# Tuning a nanobody against an HPF/RaiA family protein

The target is an HPF/RaiA family ribosome-associated protein from Actinomycetota.

Target sequence: MELRVSAPGSHLEDADVDRIEKDLQKIDRRLSRFDEVHAEVRINKNDSHSIDFNVTLELQYGKHHLVARTENADMNQAVREAREDVLRQINDKSRGGHSSFAKRR

Starting nanobody, numbered sequentially along the chain: EVQLVESGGGLVQAGGSLRLFCAASGFDLSTKNIAWLRQAPGKRREWVALIKSDGSTKYADSVKDRFTISRDNAKNTVSLQMNSLKPEDTAIYFCARRDGRLYALWGQGTQVTVSS

Backbone model:
């Protein structure tokens, strides 16, 4: 899997990048049969009247292009929520049934 | 800022040599596995060489015995020595850090053009 991380206007340290890479390993393992997987994590800090992180996770594999957008006061939590959203979308495309029952309780 | 920056690309005649550099900032390169990859026009990005944190190296069959990957821990750099260059080595060369099968922290790449 090829991963790009960008955080315009935010300072990411090595620990932050390592955490994001580790968290996205679950997607790489889930898509292990695909030869070419591209992921992009874009992090924007909301500078209006709140301290919130907006995370966009884009994923391309095979003929699929998936997008998850999350918001959280904790950057790492926003990234993990985006990951879970993408994993749910991957499962939905691979099964084609009532996979929504598996996620909604 | 955490980044990798490639340099040393250029135009070279077939049979010539070129050395590429990959400089890390914001982290210790010696603790990571670092790969060189390349992308020729209209082709998929392909792996070229790997240096592991333990110093062991691996090469793609197409470049074996012509290319050498090495690390300079004092300068926090990895280099790729390319000898006996061929027109088919023409590509944009990227360095990236590798964790399992994940390639991350991509630079902009450096163009290598080998004229016949």

All structures and outcomes here are computed predictions, untested by experiment.

## 1. R101G

In the binder's CDR3, R101 forms a salt bridge with target D28, packs against D28 and S32, and hydrogen-bonds to the backbones of M1 and S32. R101G is predicted to render the binder far less potent, so R101 stays. The variant has no reliable docked position. Glycine removes the charged side chain and loosens the backbone, and either could unsettle the loop.

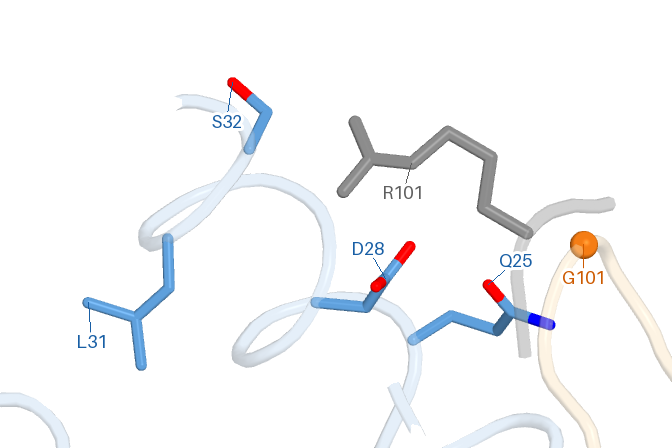
R101G on the earlier design's pose near target Q25, D28 and S32, with the old side chain gray, the new residue orange and target residues blue. These views use one predicted model apiece and draw its polar contacts as dashes; the text counts only contacts that most of the models share.

## 2. R97L

Binder R97, also in CDR3, makes salt bridges with D14, D18 and E21 along a target helix. As long as R97L is included, the binder is expected to fall far short of the best design so far, and the mutation is dropped. No convincing complex emerges, probably because leucine offers this acidic patch neither charge nor hydrogen bonds.

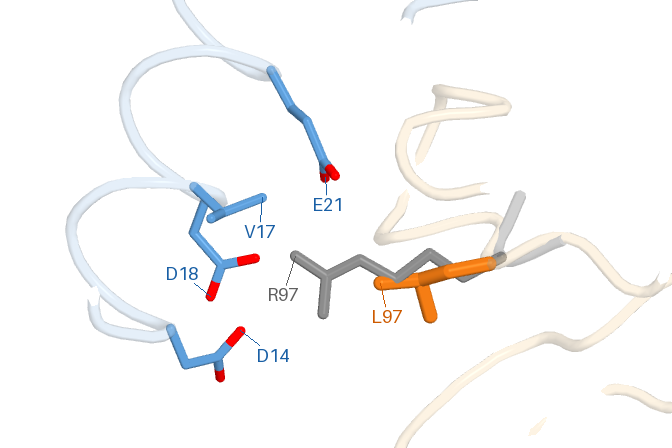
R97L on the earlier design's pose, beside target D14, D18 and E21.

## 3. F27L

F27, in the binder's CDR1, rests against target D14. Next to the starting design, the F27L variant is predicted to bind better, and it becomes the best design so far. L27 packs on target V17, a more natural partner for a hydrophobic side chain. Binder R97 loses its salt bridge to D14, while binder L105 gains a backbone hydrogen bond to target L3, so the benefit may come from a broader resettling.

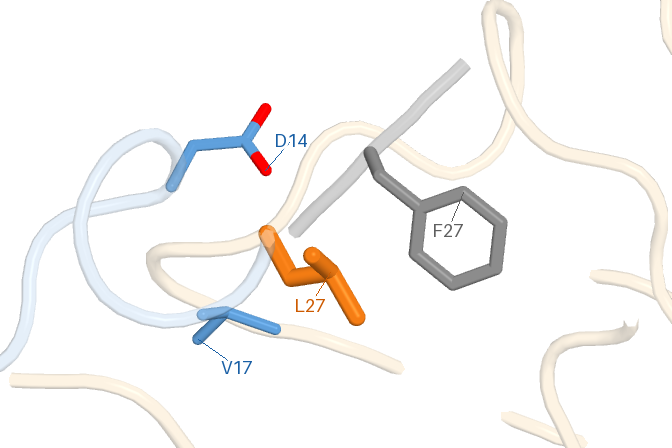
F27L with target D14 and V17.

## 4. K32H

Binder K32, in CDR1, now forms salt bridges with target D14 and D18. K32H renders the binder less potent in the prediction and is set aside. Its placement on the target is uncertain. Histidine is shorter than lysine and mostly neutral, so it likely cannot sustain those charge pairs.

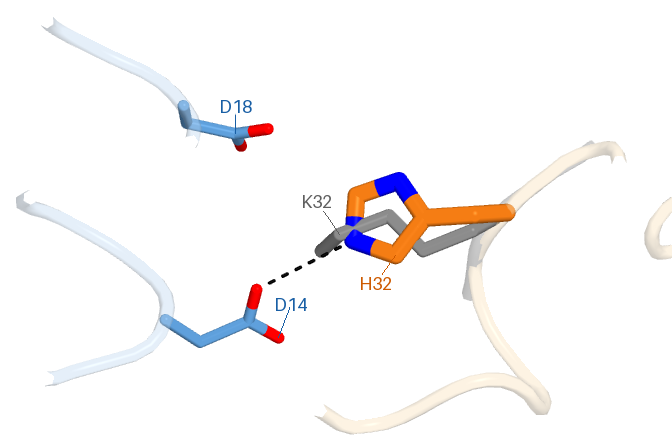
K32H with target D14 and D18.

## 5. K32F

This mutation replaces the same lysine, the partner of target D14 and D18, with phenylalanine. With K32F included, the binder is expected to underperform the best design so far by a wide margin, so K32 remains. Again there is no dependable pose. Both replacements suggest that this spot needs a positive charge, with the wholly nonpolar ring the poorer substitute.

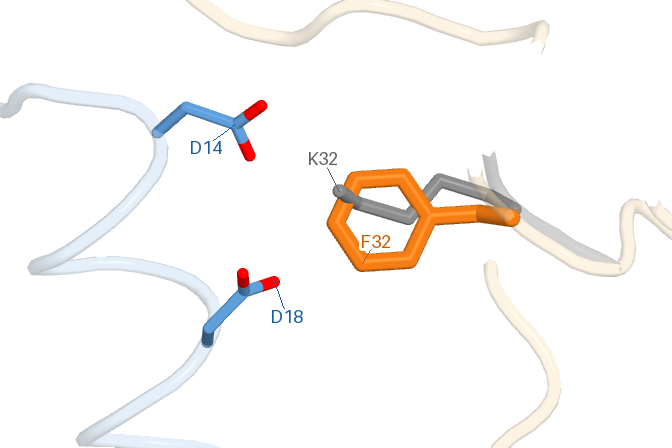
K32F on the earlier design's pose, near target D14 and D18.

## 6. Y103A

Binder Y103, in CDR3, hydrogen-bonds backbone to backbone with M1 and L3 in the target's first strand. Next to the best design so far, the Y103A variant is predicted to bind better, and it is carried forward. Alanine keeps those bonds, which need no ring. Binder R101 gains contacts with target D28 and S32, and binder L102 with E21, although binder K32 lets go of D14. The smaller side chain may let the loop seat more closely.

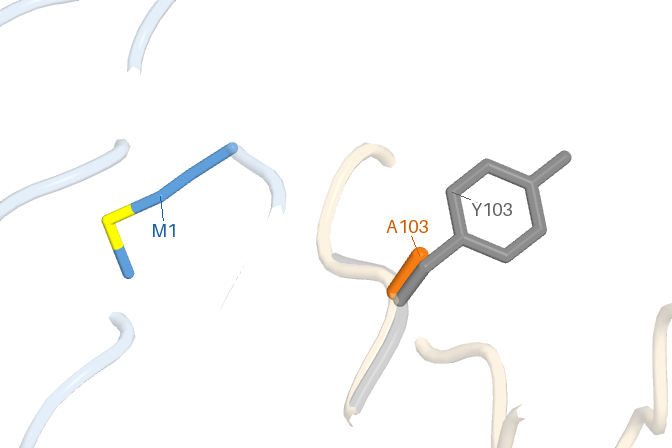
Y103A beside target M1.

## 7. D99F + R101Y + L105W

In CDR3, D99 makes a backbone hydrogen bond to target Q25, R101 holds target M1, D28 and S32, and L105 packs on E2 while pairing with the backbone of L3 and V5. Together the mutations are predicted to render the binder much less potent, and the set is discarded. There is no trustworthy complex to inspect. Losing R101 is a plausible cause, given variant 1, but the effects cannot be separated.

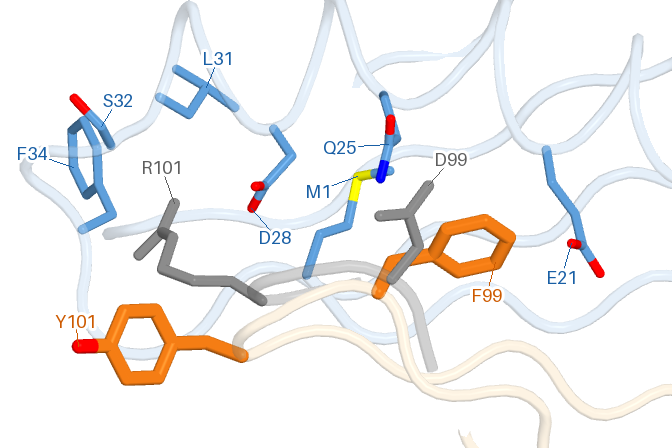
R101Y and D99F on the earlier design's pose, near target M1, E21, Q25, D28 and S32.

## 8. D99S + A103Y + A104V

Binder D99 bonds to target Q25, A103 pairs with the backbone of M1 and L3, and A104 touches E21. With these mutations, the binder is expected to trail the best design so far, which is retained. S99 hydrogen-bonds to Q25, Y103 keeps the strand pairing, and V104 adds packing on L3. However, binder L105 loses its backbone bond to V5, and binder L27 leaves V17. Restoring tyrosine may undo the gain of variant 6, though it is not isolated here.

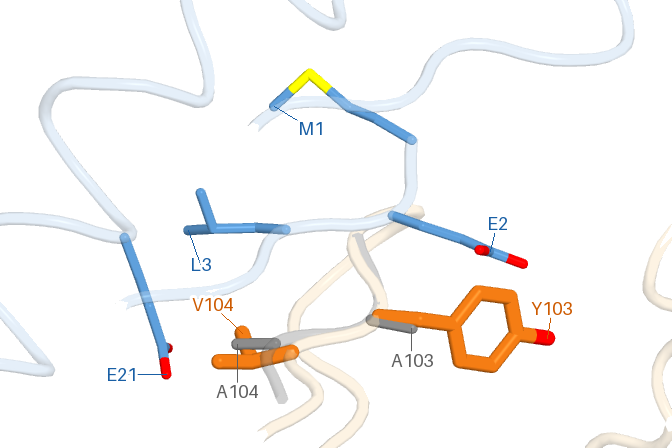
A103Y and A104V with target M1, E2, L3 and E21.

## 9. L102I

Binder L102 lies between the target's first strand and its helix, touching M1, L3 and E21. Next to the best design so far, the L102I variant is predicted to bind worse and is not kept. Isoleucine retains M1 and L3 but trades E21 for target Q25 and D28. Binder D99 loses its hydrogen bond to Q25, and R101 its bond to S32. Branching closer to the backbone may displace these neighbors in this version of the loop.

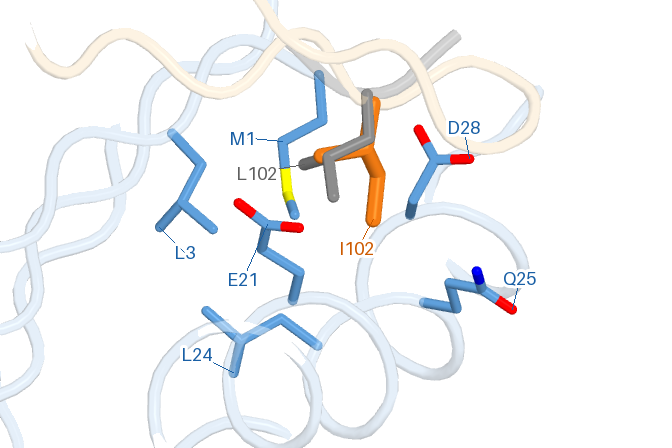
L102I among target M1, L3, E21, Q25 and D28.

## 10. L102I + A104H + L105F

Binder L102 contacts target M1, L3 and E21, A104 touches only E21, and L105 lies on E2 and pairs with L3 and V5. The combination is predicted to render the binder more potent, and all three mutations are adopted.

I102 packs on target M1, L3, L24, Q25 and D28. H104 reaches L3 and V5 and hydrogen-bonds to E21, while F105 covers E2 and R4, keeping the backbone bond to L3 but not V5. Since L102I alone was unfavorable, the gain probably depends on one or both of its companions, perhaps through fuller packing between strand and helix.

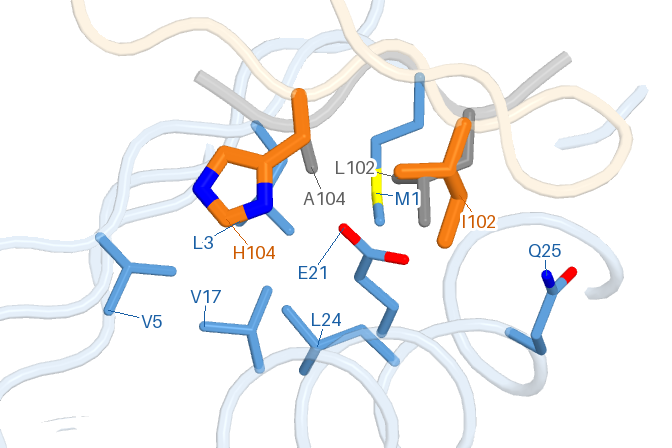
L102I and A104H with target M1, L3, V5, E21, L24 and Q25.

## 11. R97H

Binder R97 again forms salt bridges with target D14, D18 and E21. As long as R97H is included, the binder is expected to underperform the best design so far, so arginine stays. H97 manages only a hydrogen bond to E21. That polar contact may explain why histidine costs less than leucine did, but it lacks arginine's reach and steady charge.

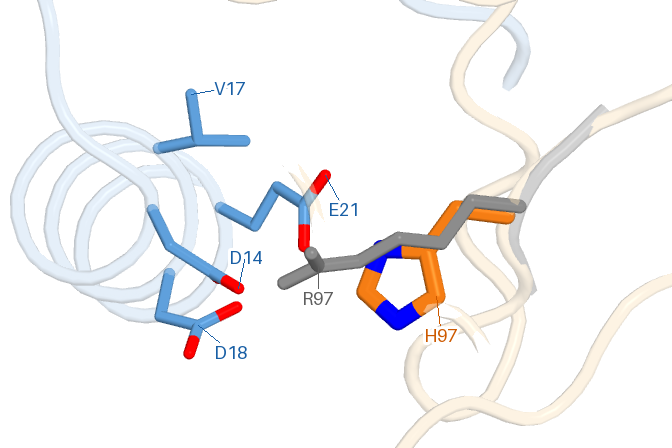
R97H facing target D14, D18 and E21.

## 12. H104Y

Binder H104 packs on target L3, V5 and E21 and hydrogen-bonds to E21. Next to the best design so far, the H104Y variant is predicted to bind far worse, and it is rejected. It finds no well-defined pose. Tyrosine may be too long for this space, with its hydroxyl poorly placed to replace histidine's bond.

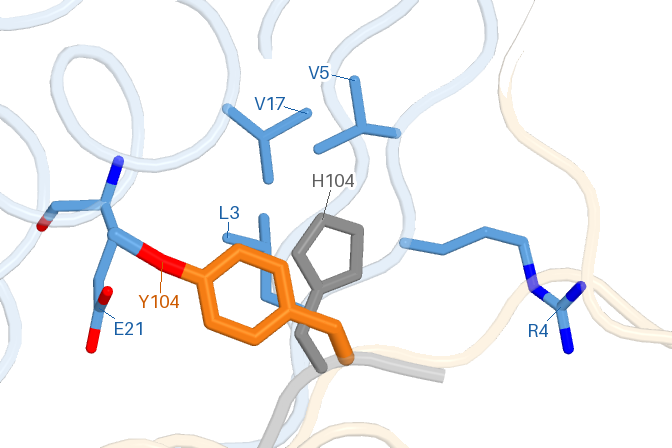
H104Y near target L3, V5 and E21.

## 13. D99F

Binder D99 now has a salt bridge with target K22 and a backbone bond to Q25, but it also presses against the like-charged E21. D99F is predicted to render the binder more potent and joins the best design so far. F99 packs along E21, K22 and Q25, whose long side chains offer nonpolar stems. This packing and the relief of repulsion likely outweigh the lost polar bonds. The same mutation appeared in variant 7, showing how a combination can hide a useful change.

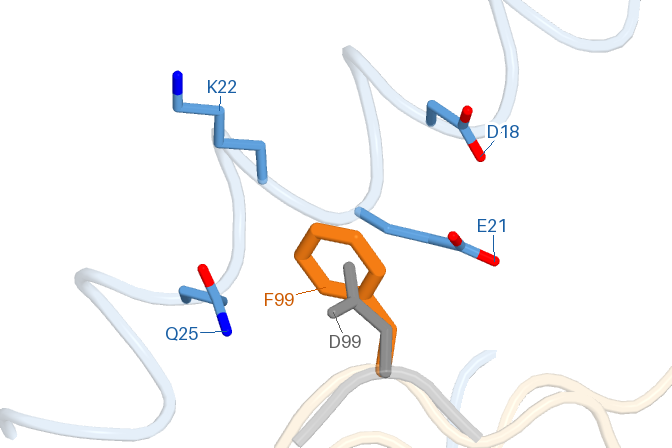
D99F against target E21, K22 and Q25.

## 14. H104Q

Binder H104 still touches target L3 and V5 and hydrogen-bonds to E21. With H104Q in place, the binder is expected to lag far behind the best design so far, so histidine is kept. Q104 packs on L3 and E21 but loses V5 and the hydrogen bond. Polarity alone seems insufficient, and histidine's compact ring may be what positions its nitrogen while filling the gap.

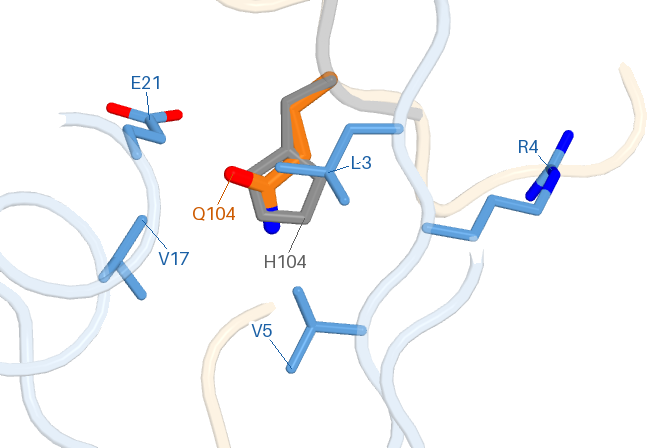
H104Q with target L3, V5 and E21.

## 15. F105P

Binder F105 packs on target E2 and R4 and shares a backbone hydrogen bond with L3. Next to the best design so far, the F105P variant is predicted to bind much worse and is discarded. No credible complex forms. Proline has no backbone NH and restricts the chain's shape, so it probably disrupts pairing with the target strand.

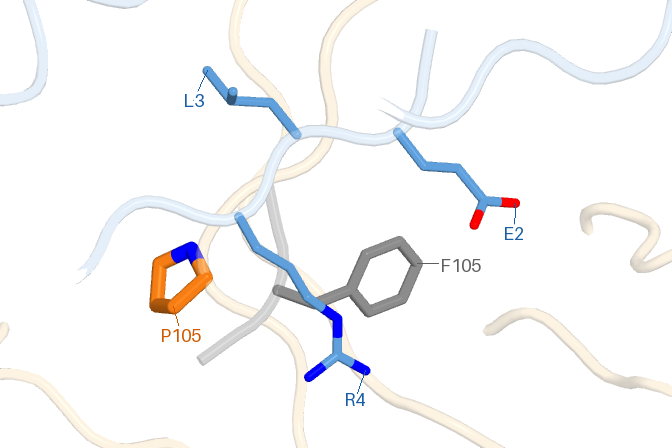
F105P beside target E2, L3 and R4.

## 16. L27F + H104F + F105L

Binder L27 now only grazes target D14, H104 sits against L3, V5 and E21, and F105 lies along E2, L3 and R4. These mutations are predicted to render the binder less potent and are not adopted. F27 packs on D14, and L105 preserves the contacts of F105. F104 adds target V17 but cannot hydrogen-bond to E21, and binder I102 loses L24. The missing bond may matter, as may reversing F27L, but this variant cannot apportion the loss.

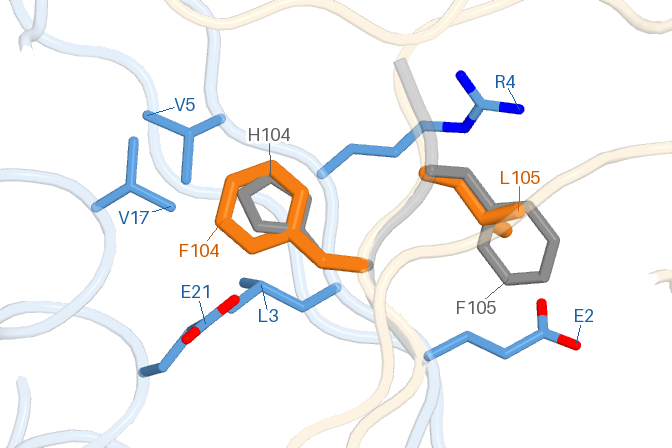
H104F and F105L with target E2, L3, R4, V5, V17 and E21.

## What this target wants

The best design overall is variant 13, which carries F27L + D99F + L102I + Y103A + A104H + L105F. Its interface is modelled with confidence, and it is predicted to bind far better than the start.

Final sequence: EVQLVESGGGLVQAGGSLRLFCAASGLDLSTKNIAWLRQAPGKRREWVALIKSDGSTKYADSVKDRFTISRDNAKNTVSLQMNSLKPEDTAIYFCARRFGRIAHFWGQGTQVTVSS

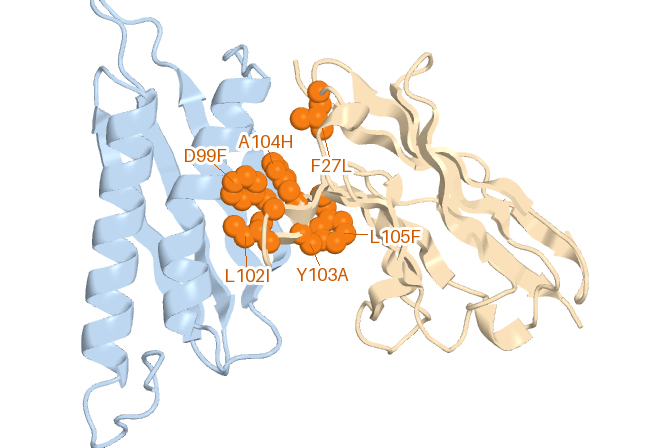
The final complex, with the target pale blue, the binder pale orange and side chains that differ from the start as orange spheres.

The predictions favor a CDR3 that pairs with the target's first strand, at M1 and L3, through the backbone of binder residues 101, 103 and 105. Alanine is preferred to tyrosine at 103. Phenylalanine or leucine at 105 can cover target E2 and R4, whereas proline should be avoided.

They also favor positive charges facing the target's acids: binder K32 for D14, R97 for D18 and E21, and R101 for target D28. Every replacement tried at these positions lowers predicted binding. Framework R44 and R45 add salt bridges to target D35, E36 and E2, though neither is tested by mutation.

Between strand and helix, the predictions reward a close fit. Binder position 102 suits an aliphatic side chain, with isoleucine favored only alongside the changes at 104 and 105. Histidine at 104 both packs and bonds to target E21, and neither tyrosine nor glutamine replaces it. Leucine is preferred to phenylalanine at binder position 27, and at 99 the predictions favor an aromatic ring lying along the helix over an acid beside target E21.